# A minibinder against a bacterial CheW-like domain

The surface covered by this binder, on a bacterial CheW-like domain-containing protein, was a patchwork of short strands, loops and helical segments near the C-terminus. The binder had 74 residues and three helices. All structures and binding outcomes described here came from computation, not measurement.

Target sequence: MSAAFQVKKQTTEQLTTFYVDGDLFGIEVMKVQEVAGRPNLFEVPLAPRFVKGLVNLRGQIATAIELREIYAKPEKQDQNQMSVICKIDGNLVSLIVDSIGDVVEVNSSDFEVVPDTIPPQVRRFIKGIYKMNGTLLSVLDLEALAKELSPANETTTNLNN

Starting binder: NSFRKMASGNMFIYYLASPIFPDDEELNELYEEVIKRYAKYEKDPKNKELEEKLMKAMDKVNERLIKVMEEAQQ

A model of the two together, with the target as the first chain:
């Protein structure tokens, strides 16, 4: 590209947003396959508490993840919860959220590190934040979540080596 | 290493599915085949033939699991 044809630089990004216990979260819109109502679940014995079960989504298996458990929020039994369906490292997941927010445009230059006010045990699932008018939008770290979905077994399966 | 990320997620699903329907003999056999092929793949992860065979074994588990889930929902 020559200086005479300088392309208008796009620094904006679109995020699908949703609420978990009143807090606003987002993920890159391109990673969202669809948004739906709370799915019918097949419970998985021995799964971590944040794994609510498996879902058959029109012939595909998805893992249902309760984000309230991931972000250490009180339990909520609410039939009005929604599902954000996305792929994480080739795996289909259904993120269970309280409600769907707007798709927002953010300027990537406004991206900030996770503030210390967010507890350490949940910070690892947050890539960073955007400051909106009067609220924080926390960007989910989908890769960190994918690692939590995969058992790490250094002694029997040796999945890392 | 792209397969390691995909296999980790798929192995999570296979671990979870096995306890769900422990009496389905076909699913148990398919799960054992995934473990066997993963063990071979792990020793030579750049081998595309081993990768493809592991992927196909995983697909068979998913197909059987979907069928069993659909039968349980009727």

The starting design had no reliable modelled pose. Each mutant was built on the best design so far and compared with it, and every replacement was in the binder.

## Helices 1 and 3

After P19→Y, I20→T and M69→N, the binder was predicted to bind more loosely. Neither version settled into a credible pose, so contacts could not explain the result. The replacements were dropped.

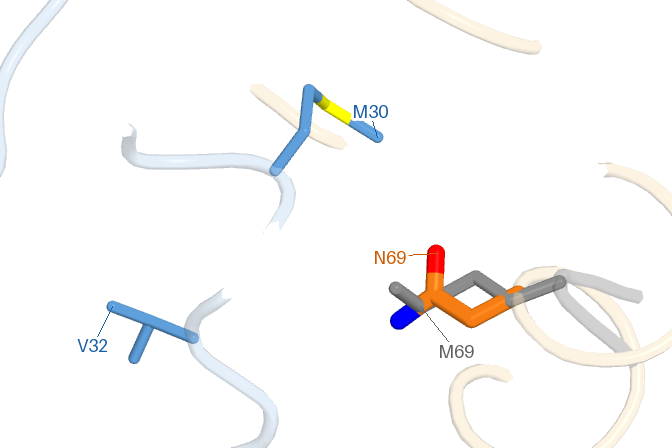
M69→N near target M30 and V32, with the old binder laid onto the new pose, the old side chain gray, the new one orange and target residues blue. Only one of the repeated predictions is pictured each time, with dashes for its possible hydrogen bonds; a bond that most other predictions lack is treated as absent in the text.

The binder with K5→R, N10→D and F21→R was predicted to underperform the starting design, which stayed in place. Its position on the target remained uncertain, leaving no contacts to interpret.

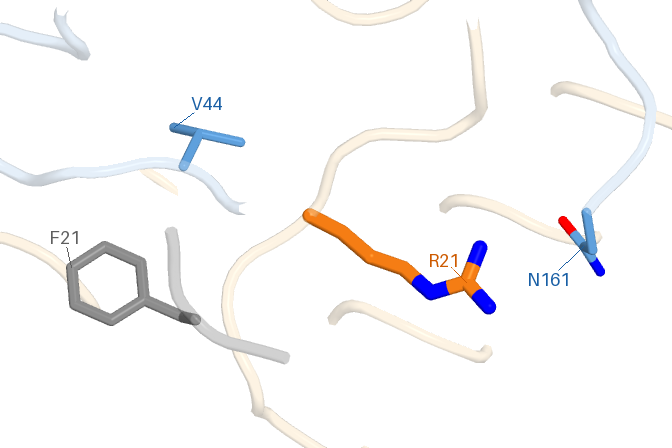
F21→R near target V44 and N161, with the old binder laid onto the new pose.

The predicted interface for M6→K, N10→Q and N62→F was far better, and all three were carried forward. A well-defined pose appeared. In helix 1, K6 lay against target G90 and made a backbone hydrogen bond to N91, which Q10 grazed. In helix 3, F62 rested on target I61, a nonpolar partner plausibly better suited to phenylalanine than to asparagine. No single replacement could be given the credit.

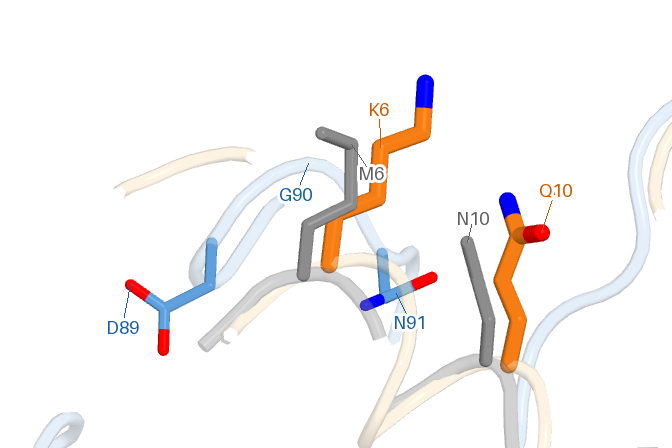
M6→K and N10→Q beside target D89, G90 and N91.

## Helix 1 along the target's loops

The mutant carrying F12→L, I35→S and M69→K showed a large loss in predicted affinity and was discarded. The pose became unreliable. Previously, F12 had met target L149, S150 and P151, I35 had met L159, and M69 had met F42, N56 and I61. Shrinking one hydrophobic side chain and making two others polar probably weakened several supports at once.

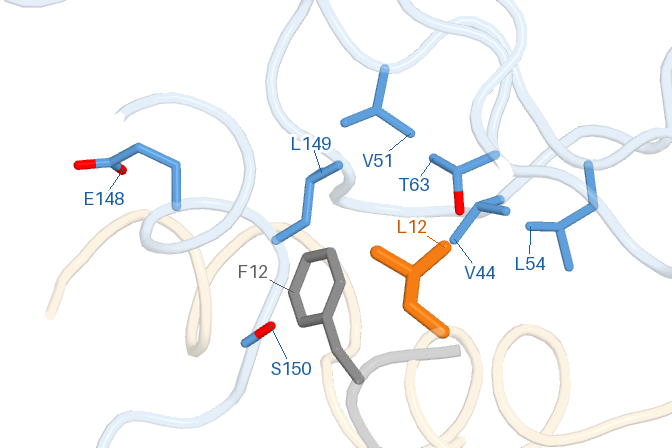
F12→L among target V51, L54 and L149.

After K6→M and Y15→K, the binder was expected to bind about as before, and neither was kept. M6 preserved the contact with target G90 and the backbone hydrogen bond to N91, suggesting that lysine's charge was unnecessary. K15 gave up tyrosine's contacts with target T155, N158 and L159 at no evident net cost.

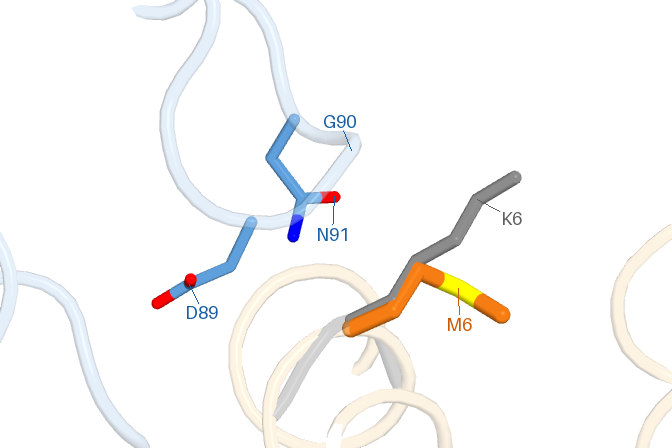
K6→M beside target D89, G90 and N91.

The binder with P19→Q was predicted to outbind the best design so far by a wide margin and took its place. Proline, in helix 1, had touched only target P45. Glutamine lay along V44, P45 and L46 and hydrogen-bonded to the L46 backbone. Binder M11, F12 and I20 also gained contacts with target P151, V51 and E43, respectively. Proline lacks the backbone NH used in helical hydrogen bonding, so its removal may have let the helix seat more fully.

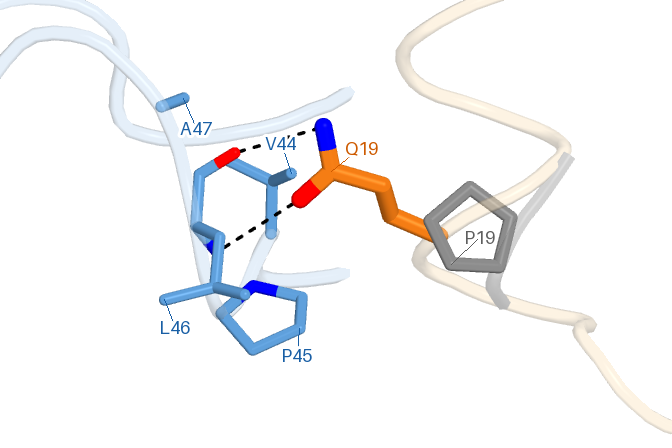
P19→Q along target V44, P45, L46 and A47.

The modelled interface for F12→W and Q73→N was far worse, and the pair was rejected. Tryptophan kept target L149, exchanged V51 for P48 and P151, and hydrogen-bonded to the L149 backbone. However, binder M11 lost target P151, and the shorter N73 only brushed target F42, where glutamine had packed. The bulky ring may have disturbed the fit despite its new bond.

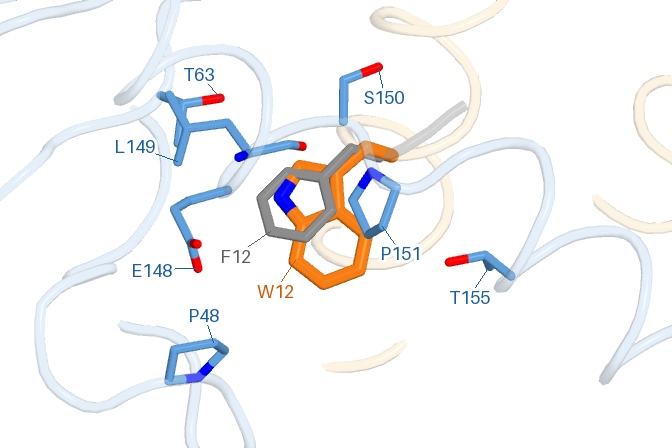
F12→W near target P48, L149 and P151.

The mutant with F12→Y and I66→V showed essentially no change in predicted affinity and was not adopted. Tyrosine kept target L149 and traded V51 for S150. In helix 3, the smaller valine held target I61 but lost G59. The replacements may each have been neutral or may have offset one another.

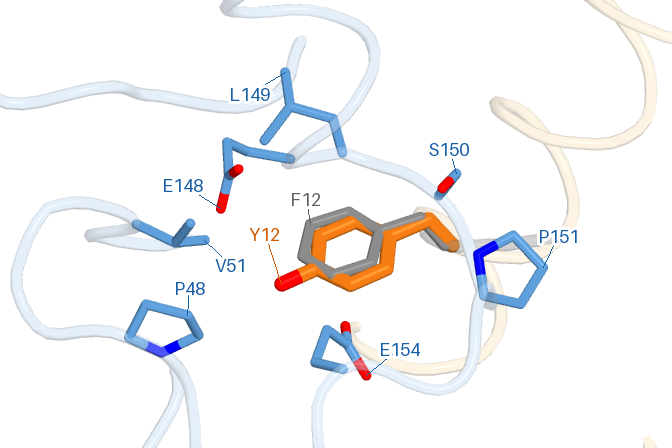
F12→Y near target V51, L149 and S150.

After Q19→R and F62→M, the binder was predicted to bind about as tightly, and both were set aside. M62 covered target I61 as phenylalanine had. R19 retained only target V44, losing P45, L46 and the hydrogen bond. This suggested that glutamine's earlier benefit owed more to removing proline than to that bond.

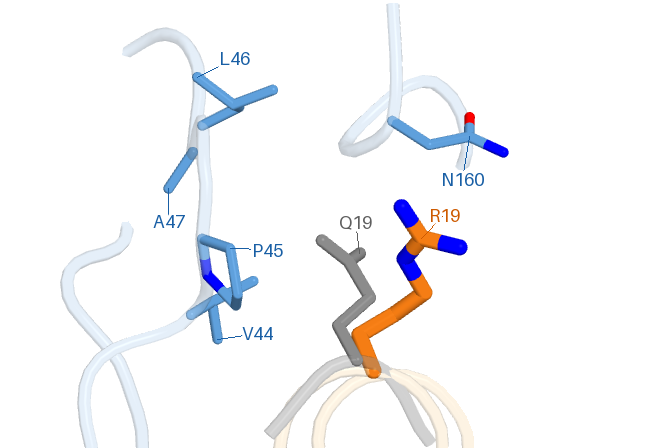
Q19→R beside target V44, P45 and L46.

## The strands and neighboring loops

The binder with G9→H and I66→Y was predicted to underperform the best design so far and was dropped. Glycine had scarcely reached target N91 and L149, whereas histidine contacted both and hydrogen-bonded to T63. Y66 kept target G59 but exchanged I61 for N56, to which binder Q73 gained a hydrogen bond. Further along helix 1, Q19 lost target V44 and I20 lost E43, so the added bulk may have tilted the binder.

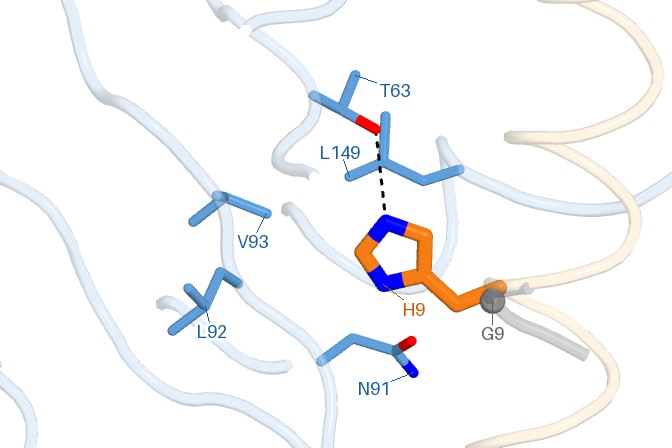
G9→H among target T63, N91 and L149.

The predicted interface for F12→V and A39→W was worse, and neither was retained. Valine touched target S150 instead of the hydrophobic V51 and L149, and binder M11 lost target P151. In helix 2, W39 reached target T156 where alanine had made no lasting contact. That addition apparently could not offset the lost packing.

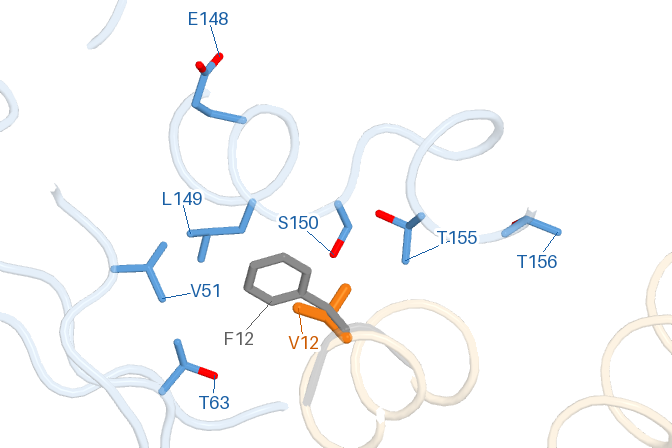
F12→V near target V51, L149 and S150.

The mutant bearing Q19→E and E70→M gave about the same predicted affinity and was not kept. Like arginine, E19 held only target V44, while position 70 skimmed target N56 with either side chain. Tolerance of both charges at position 19 again suggested that the hydrogen bond was dispensable.

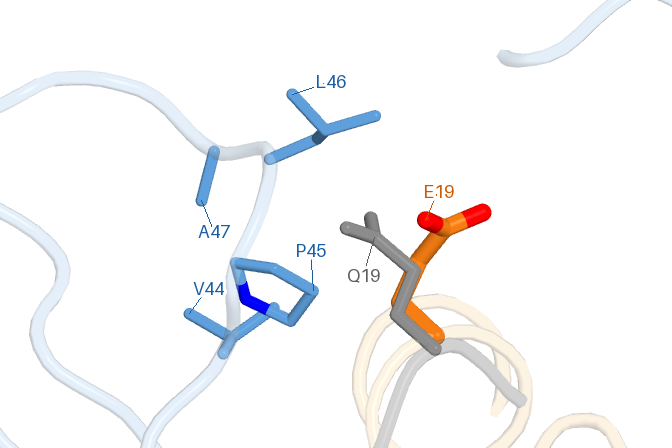
Q19→E beside target V44, P45 and L46.

After S8→V, Y38→F and E70→K, the binder was predicted to bind more loosely, and the mutant was discarded. V8 packed against target S150, where serine had lightly touched L149 through P151. F38, lacking tyrosine's hydroxyl, lost target P151, and K70 lost the faint contact with N56. Binder Q19 and I20 also let go of target V44 and E43. These scattered losses could not be traced to one replacement.

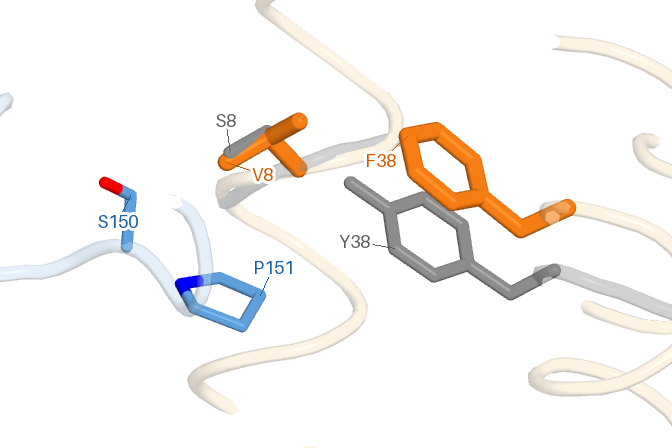
S8→V and Y38→F beside target S150 and P151.

The binder with G9→T and M11→Y was predicted to fall short of the best design so far and was rejected. Threonine turned glycine's glancing contact with target N91 into packing and a hydrogen bond, and Y11 met target P151 as methionine had. Yet binder M69 lost target I61, perhaps because filling the space at position 9 shifted the helices.

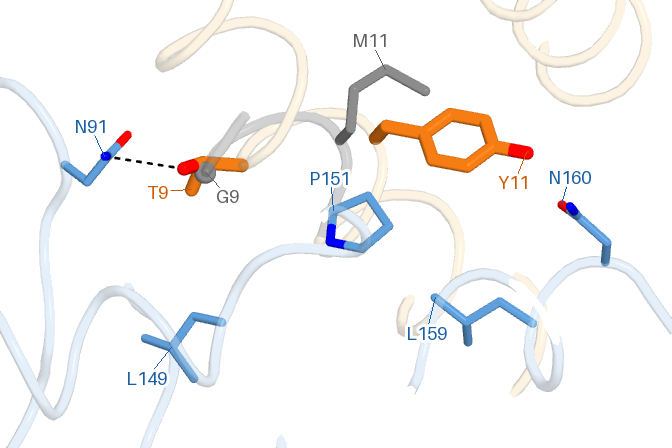
G9→T and M11→Y near target N91, L149 and P151.

## The C-terminal segment and nearby strands

The modelled interface for F12→Y and Y15→M was better, and both were carried forward. Y12 again met target L149 and S150 in place of V51 and L149. Y15 had by then only skimmed target L46 and L159, and M15 made no persistent contact. Binder M11 lost target P151. The contacts did not explain the gain, and since F12→Y had also appeared in a neutral pair, its share was unclear.

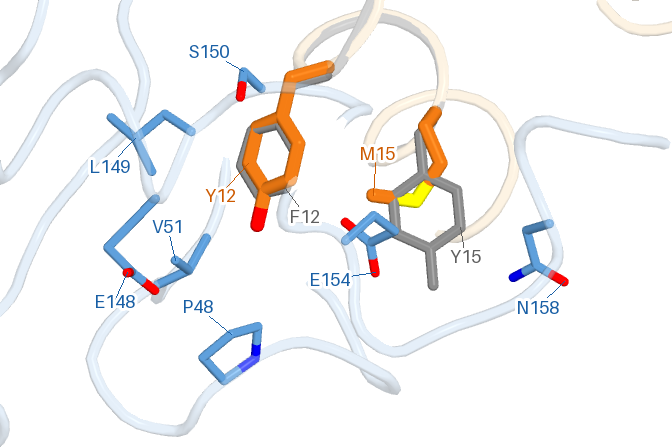
F12→Y and Y15→M near target L149, S150 and N158.

The mutant with G9→T and I66→M showed a large drop in predicted affinity and was set aside. T9 pressed against target N91, M66 preserved isoleucine's contacts with G59 and I61, and binder Q73 gained a hydrogen bond to target N56. These contacts gave no clear cause, although every mutant that replaced G9 had fared worse.

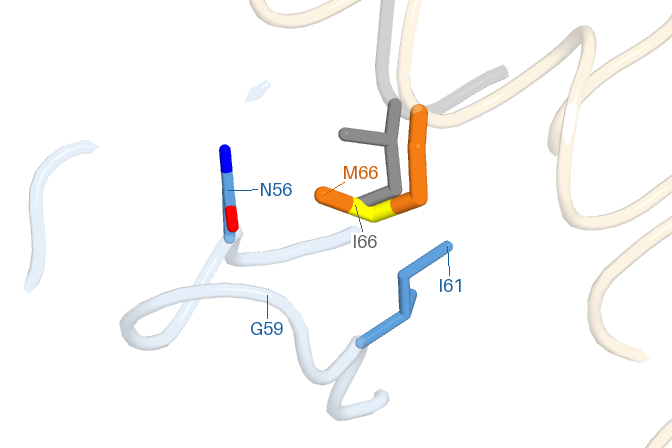
I66→M beside target N56, G59 and I61.

After K5→R, the binder was expected to bind about as before, so lysine stayed. Both side chains lay against target D89, and arginine added a salt bridge. Such a pair may gain little if it must compete with surrounding water.

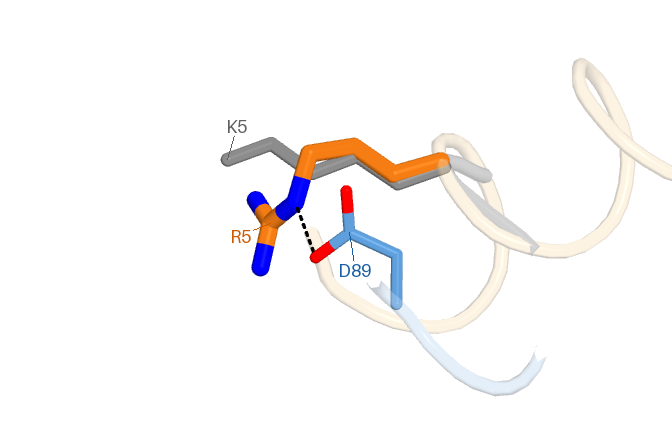
K5→R beside target D89.

The binder with Y12→W, I20→M and F62→Y was predicted to bind far more weakly than the best design so far and was discarded. W12 added target V51, T63 and P151 to tyrosine's partners, and Y62 added Q60 and a hydrogen bond to the I61 backbone. M20 kept target F42, V44 and L54 but lost E43. Binder L16 lost target V51 and L54, and Q19 lost V44. Tryptophan may have crowded its neighbors out, though it was never tested alone.

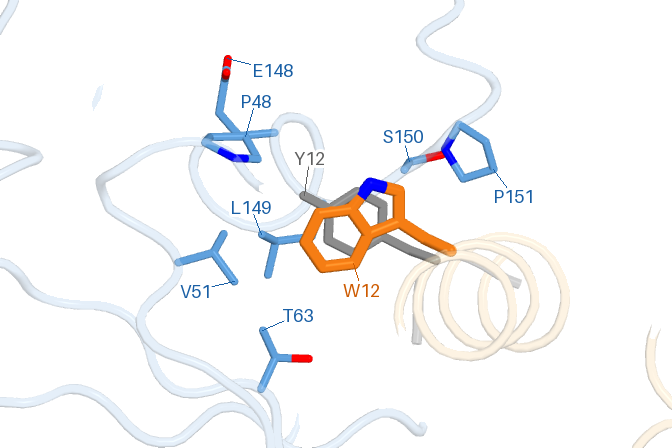
Y12→W among target V51, T63, L149 and P151.

## The interface as a whole

The best design overall carried M6→K, N10→Q, F12→Y, Y15→M, P19→Q and N62→F. It had a confidently modelled interface and was predicted to bind far better than the start.

Final binder: NSFRKKASGQMYIYMLASQIFPDDEELNELYEEVIKRYAKYEKDPKNKELEEKLMKAMDKVFERLIKVMEEAQQ

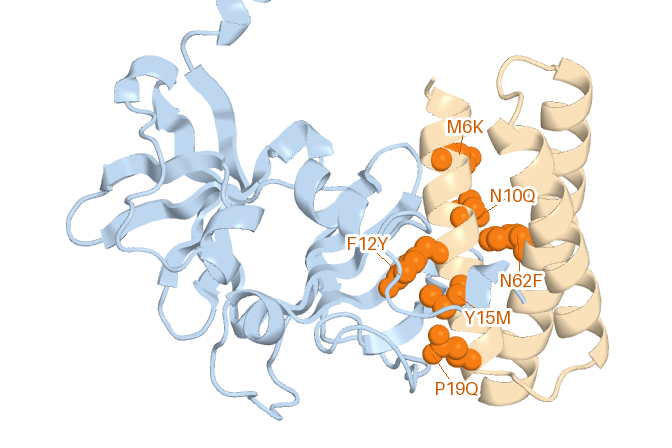
The final complex, with the target pale blue, the binder pale orange and side chains that differ from the start as orange spheres.

The predictions favored a hydrophobic center, with binder I13, L16, I20 and F21 covering target F42, V44, V51 and L54. Helix 3 extended it, with F62, L65, I66 and M69 on target I61, and M69 also reaching F42 and L54. At the edges, binder K6 and Q10 hydrogen-bonded to target N91, M11 and I35 met L159, and Y38 met P151.

The favored designs had phenylalanine or tyrosine at position 12, against target L149, and glycine at position 9. Position 19 did better without proline and accepted glutamine, arginine or glutamate, while methionine appeared acceptable at 6 and 62. The predictions argued against tryptophan or smaller aliphatic residues at 12, side chains at 9 and polar residues at 69, though these were only tested alongside other replacements. Extra hydrogen bonds or a salt bridge were no guarantee of tighter predicted binding, especially when existing packing was lost.